Binder variants against microsomal glutathione S-transferase 3

The target is microsomal glutathione S-transferase 3 from leotiomyceta.

Target sequence: MPHYALLSIPAMWLTALYPHGHAVGLIKSANNNKWDNANSKGSAWSATLQKSIPADVLARYERAEAAHRNGLENLTFFGLAVLCAEWAGVPETTVGVSAWSFVALRLVYNALYLNTTDRKKSFARSGVWGVGTLICLSLFVQAALQ

Starting binder sequence: PPPNLSPEEARERRELARSLQRKFDKVIAAFDSFDHYVLENDVDDDDADEAFEALQRFTARVF

This is the structural model for those sequences.
Amino acid sequence: MPHYALLSIPAMWLTALYPHGHAVGLIKSANNNKWDNANSKGSAWSATLQKSIPADVLARYERAEAAHRNGLENLTFFGLAVLCAEWAGVPETTVGVSAWSFVALRLVYNALYLNTTDRKKSFARSGVWGVGTLICLSLFVQAALQ
Amino acid sequence: PPPNLSPEEARERRELARSLQRKFDKVIAAFDSFDHYVLENDVDDDDADEAFEALQRFTARVF
């Protein structure tokens, strides 16, 4: 059986990139199509944006960047879980369902992160993150016990 | 590659794996129920906070 679960790793990477593209688009639209690509992650750029961007747009930008950073942080953990499970011989159906469920949950997580300011929905965001984390931990355990 | 195991050792490891997976399934189901509760109901912030704390306590009891 082909290792379709491995394709979930580049798919996860793409889900992490979307919030960054969204963030850049928000700033360009509000900042007369200007973006400082050379220092875009620095504190000086953040201070500049606070001066020139309406507060609601800046808040949306900051949520999109947080989603982007969170996606990149989780990519390593997820990738290792999939690779370890594949290496250990965990059945491909189990690895595939788990990995693609994680990617789907990641899309939900991004949507919640980008569109929610409500505290109760931020708890749901944490819950979705929890499901994904538990899926990855389960893959590590299954790999270890093969 | 995993080490060679006696039939008894292999059976014990499979039983342990199944036992741990059942625990993961219980906690995954609890997180799903929490998500549905918060997303599908008009829950205020205090009730959501209490539900999340209950979820954390349940998780600790399972593991």

All structures and effects on binding described here are computed rather than measured.

Round 1. D35W puts a large aromatic in place of Asp35, on the binder's first helix. The starting design, our baseline, cannot be placed reliably on the target, so Asp35 has no assignable partners. The predicted effect on binding, judged against the baseline, is a reduction. The variant's placement is also uncertain, leaving no contacts to explain the loss.

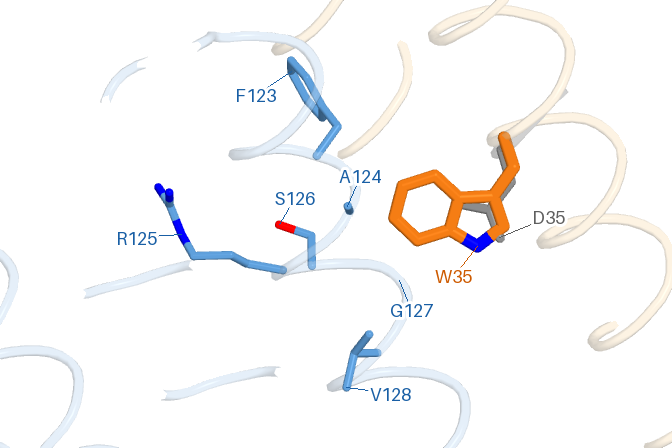
D35W near target residues Phe123 to Val128, with the old binder laid onto the new pose, the old side chain gray, the new one orange and the target's residues blue. Each close-up shows one of several predicted models, with close polar atoms joined by dashes; the description keeps to bonds found in a majority of the models.

Round 2. R13L and D35Y remove two charges from the first helix, neither with a defined partner. This variant is predicted to be a weaker binder than the baseline. It still finds no convincing position, and the effects of the two mutations cannot be separated.

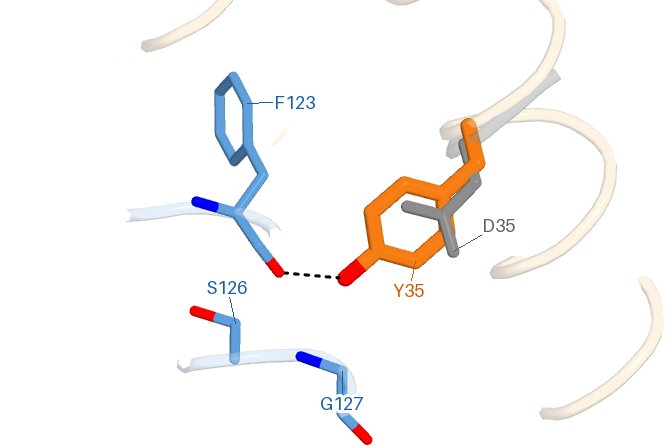
D35Y near target Phe123, Ser126 and Gly127, with the old binder laid onto the new pose.

Round 3. Q21L and D35V make two polar residues of that helix aliphatic, again with no starting contacts to go on. Computed scoring places the pair below the baseline. The docking remains unresolved, and either mutation could be responsible.

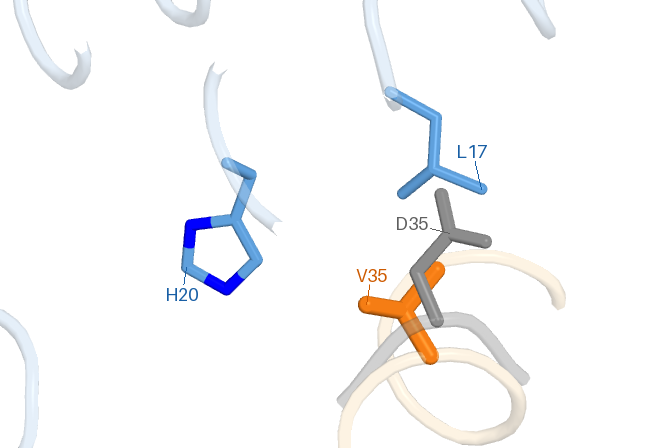
D35V near target Leu17 and His20, with the old binder laid onto the new pose.

Round 4. R13I changes only the binder's Arg13, whose partners are unknown. The modelled effect is a reduction in binding, so the starting design remains the baseline. There is no trustworthy interface to interpret, though isoleucine generally supports a helix less well than arginine does.

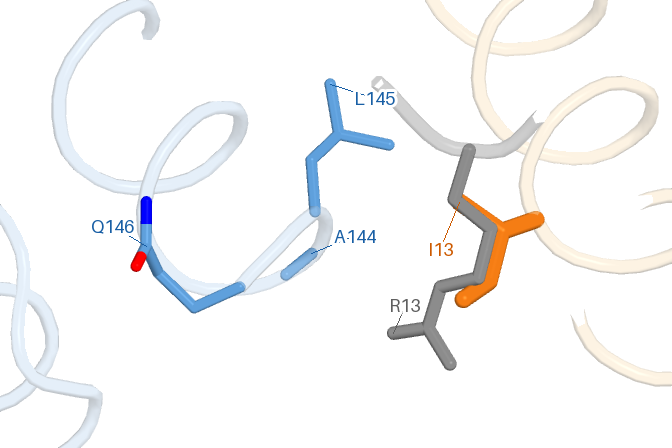
R13I with target Ala144, Leu145 and Gln146.

Round 5. D35I returns to the binder's Asp35, still without defined contacts. This variant is predicted to be a far stronger binder and becomes the baseline. The binder now has a clear site, with Ile35 against target Gly127 and Val128. That nonpolar patch probably disfavors a buried carboxylate. Shape seems to matter too, since tryptophan does not help, nor do tyrosine and valine, although those two come with second mutations.

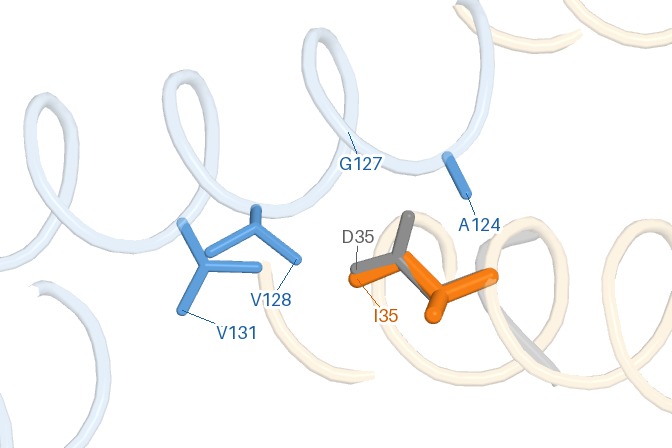
D35I with target Ala124, Gly127, Val128 and Val131.

Round 6. F31Q replaces a binder ring that lies across target Gly127, Gly130, Val131 and Leu134. The prediction places it far below the baseline, and the binder loses its defined position. The two glycines likely leave a shallow hollow on the target helix, which a flat ring covers much better than a flexible amide can.

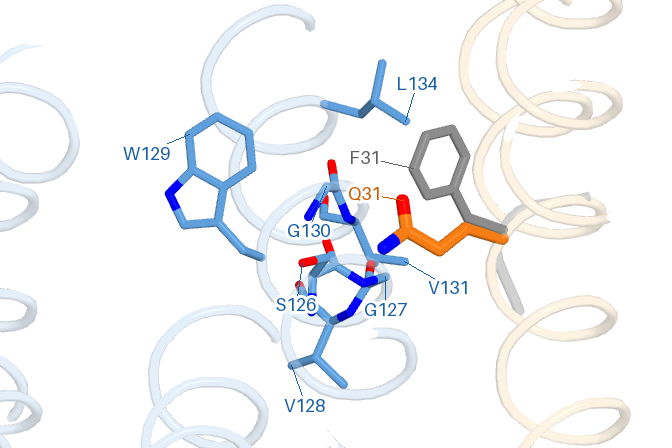
F31Q laid onto the earlier design's pose, with target residues including Gly127, Gly130, Val131 and Leu134.

Round 7. D49E lengthens Asp49, on the binder's second helix, which touches target Phe123. The predicted effect is an improvement, and the mutation is carried forward. Glu49 keeps that contact and forms a salt bridge with target Arg119, presumably thanks to the extra methylene. Elsewhere, binder Asp46 also pairs with Arg119, binder Val38 meets target Ala124, and the backbone of binder Val43 hydrogen-bonds to target Lys120, while binder Ala48 leaves Phe123. The gain may be spread over these adjustments.

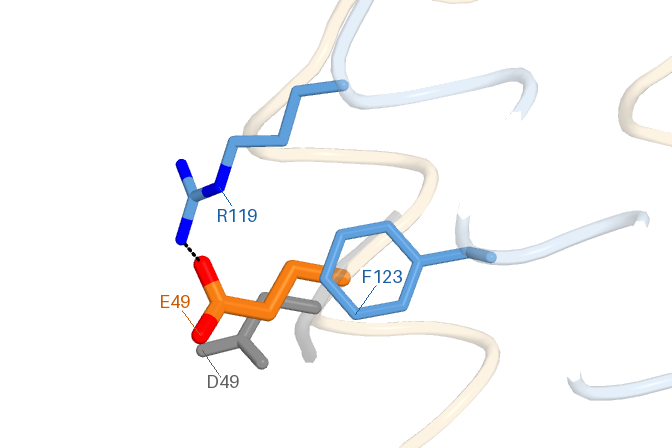
D49E with target Arg119 and Phe123.

Round 8. R13Q and F52Y alter both binder helices. Arg13 hydrogen-bonds to the backbone of target Gln146, and Phe52 rests against target Phe123 and Ser126. The variant is expected to bind more weakly than the baseline. Gln13 now touches target Leu145 and bonds to its backbone, while Tyr52 keeps the same neighbors. The lost charge or the added hydroxyl could be the cost, but the contacts do not say which.

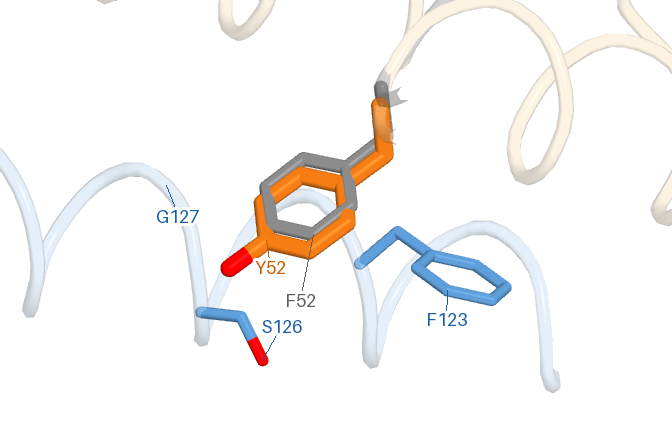
F52Y with target Phe123, Ser126 and Gly127.

Round 9. V27M puts a longer side chain where the binder's Val27 meets target Leu134. Modelling ranks it below the baseline. Met27 still reaches only Leu134, so it may pay for ordering a flexible chain without gaining another partner.

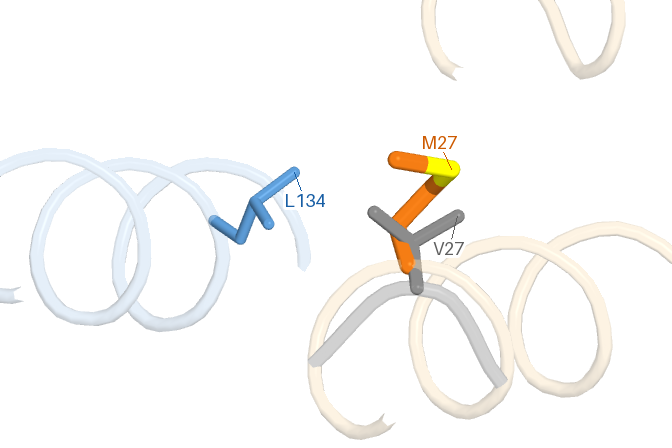
V27M with target Leu134.

Round 10. I35Q puts an amide where the binder's Ile35 sits on target Gly127 and Val128. The computed effect on binding is a large reduction, and the complex is no longer reliably defined. Glutamine is neutral, which suggests that the benefit of isoleucine over aspartate comes from nonpolar fit and goes beyond removing a charge.

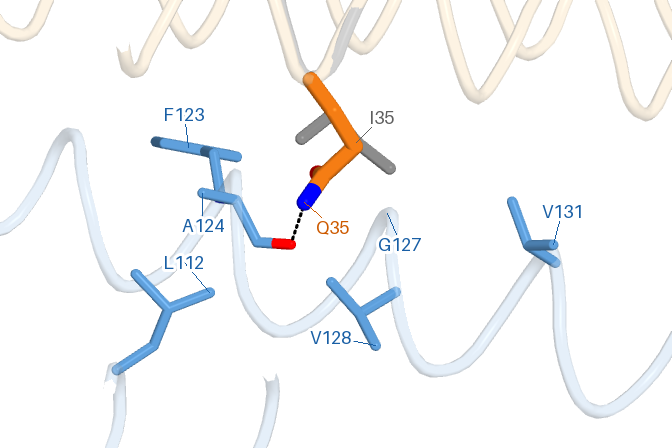
I35Q with target residues including Ala124, Gly127, Val128 and Val131.

Round 11. L20M and D32L both fall on the binder's first helix, where Leu20 contacts target Val141 and Asp32 has no consistent partner. The variant is predicted to be a stronger binder, and both mutations enter the baseline. Met20 stays on Val141, while Leu32 picks up target Val131. Trading a carboxylate for a hydrophobic contact is a plausible explanation, but neither mutation is tested alone, so the credit belongs to the pair.

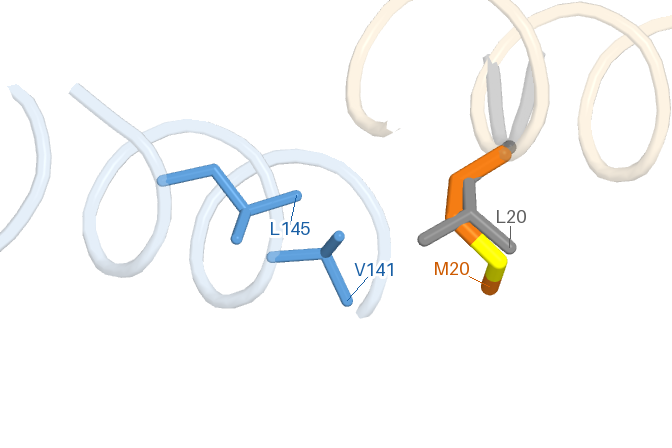
L20M with target Val141 and Leu145.

Round 12. D45S shortens Asp45, on the binder's second helix, which leans on target Arg119 and hydrogen-bonds to the backbone of target Lys120. Computed scoring places it about level with the baseline, and it is not kept. Ser45 hydrogen-bonds to Arg119 and touches both residues, and binder Ala48 regains target Phe123. One polar arrangement seems to stand in for another.

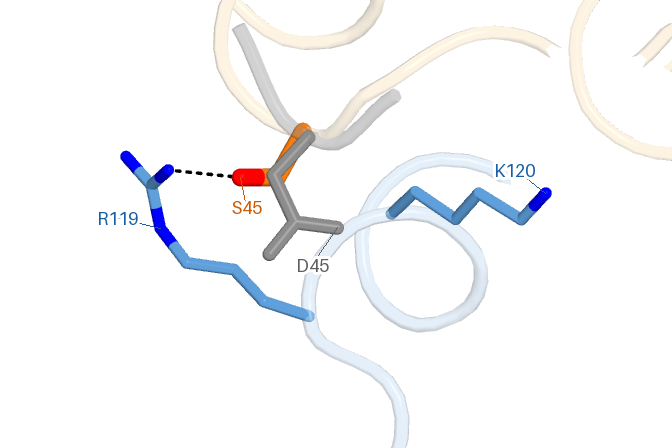
D45S with target Arg119 and Lys120.

Round 13. I28P and D42S change the binder's Ile28, which contacts target Leu134, and Asp42, a loop residue salt-bridged to target Lys120. The predicted effect is a large reduction in binding, with no dependable placement left. Proline probably distorts the first helix, and serine cannot keep the ion pair. Either or both could account for the loss.

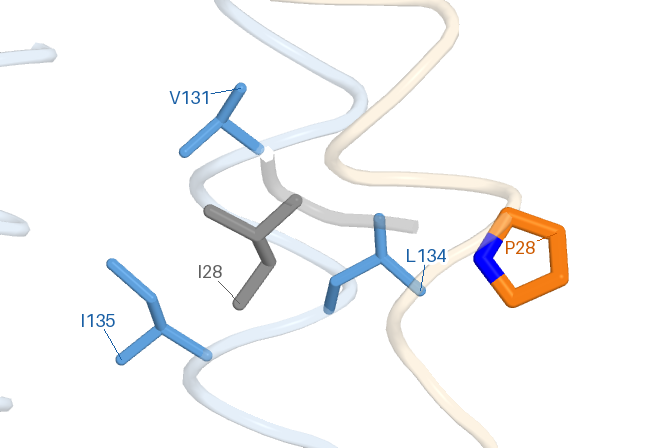
I28P laid onto the earlier design's pose, with target Val131, Leu134 and Ile135.

Round 14. F52W enlarges the binder's ring beside target Phe123 and Ser126. In predicted binding, this variant is essentially no different from the baseline, so Phe52 stays. Trp52 touches the same two residues, suggesting that there is room for an indole but little more for it to cover.

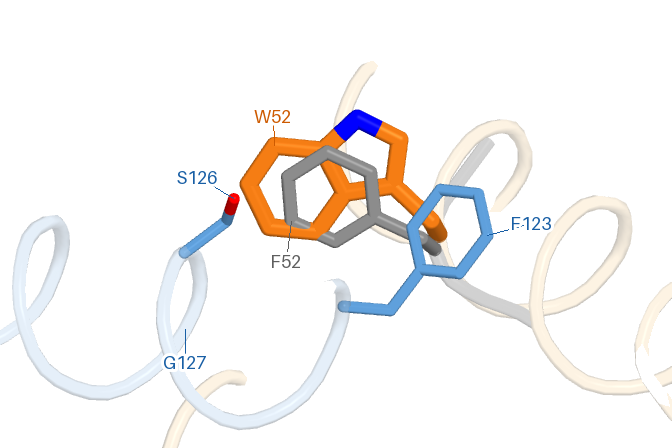
F52W with target Phe123, Ser126 and Gly127.

Round 15. L16M changes the binder's Leu16, which lies against target Leu145. The calculation puts it roughly level with the baseline, and leucine is retained. Met16 makes the same contact, so either nonpolar side chain appears to serve at this end of the target helix.

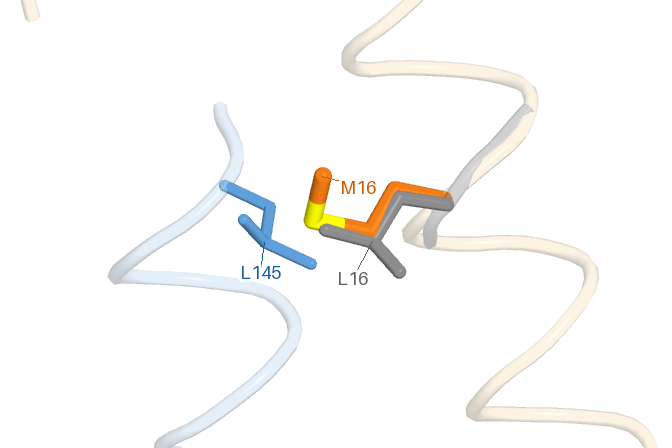
L16M with target Leu145.

Round 16. P1L replaces the binder's N-terminal proline, which touches target Trp87. The modelled effect is about neutral, and the baseline stands. Leu1 makes no lasting contact, which implies that this peripheral interaction contributes little.

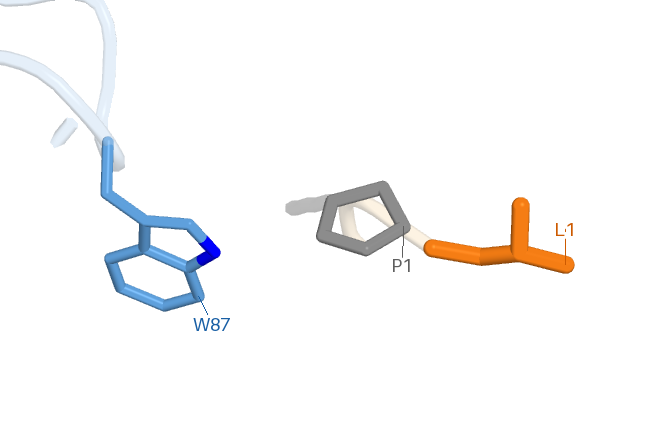
P1L with target Trp87.

Round 17. F24S removes a binder ring nestled among target Leu134, Leu137, Ser138 and Val141. The variant is predicted to be a far weaker binder than the baseline. Ser24 only grazes Leu134 and Ser138. Further along, binder Leu32 loses target Val131 and binder Phe34 loses target Gly127, although binder Leu39 gains target Leu112. The ring likely both fills its own site and helps seat the whole helix.

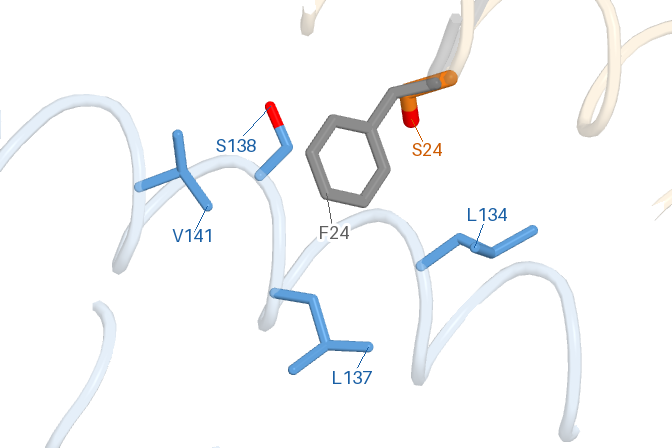
F24S with target Leu134, Leu137, Ser138 and Val141.

The best design overall is the round 11 variant, carrying L20M, D32L, D35I and D49E. It has a confidently modelled interface and is predicted to bind far better than the start.

Final sequence: PPPNLSPEEARERRELARSMQRKFDKVIAAFLSFIHYVLENDVDDDDAEEAFEALQRFTARVF

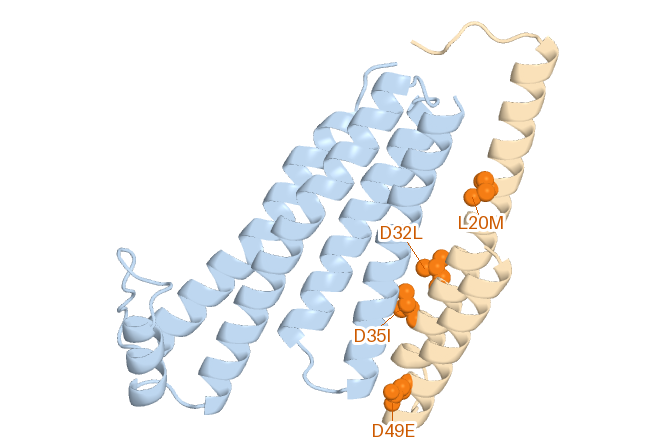
The whole final complex, with the target pale blue, the binder pale orange and the side chains that differ from the start as orange spheres.

Against this target, the predictions favor a continuous nonpolar helical face laid along target residues Phe123 to Leu145. Three binder positions stand out: Phe24 among the aliphatic side chains around target Leu137, Phe31 over target Gly127 and Gly130, and Ile35 against target Gly127 and Val128. A polar replacement at any of them brings a large predicted loss, and isoleucine is the best residue tried at 35. Alongside these, binder Met20 and Leu32 are favored as a pair, and valine is preferred to methionine at 27.

At the basic end of the site, the predictions favor acidic side chains long enough to reach their partners, most clearly binder Glu49 opposite target Arg119. Binder Asp46 and Asp42 add modelled salt bridges to target Arg119 and Lys120, respectively, though neither is tested alone. Binder positions 1, 16, 45 and 52 each tolerate the single substitution tried.

The predictions argue against polar or bulky aromatic residues at binder position 35 and against stripping the rings from 24 and 31. More tentatively, they disfavor replacing the binder's Arg13 or putting proline within its first helix.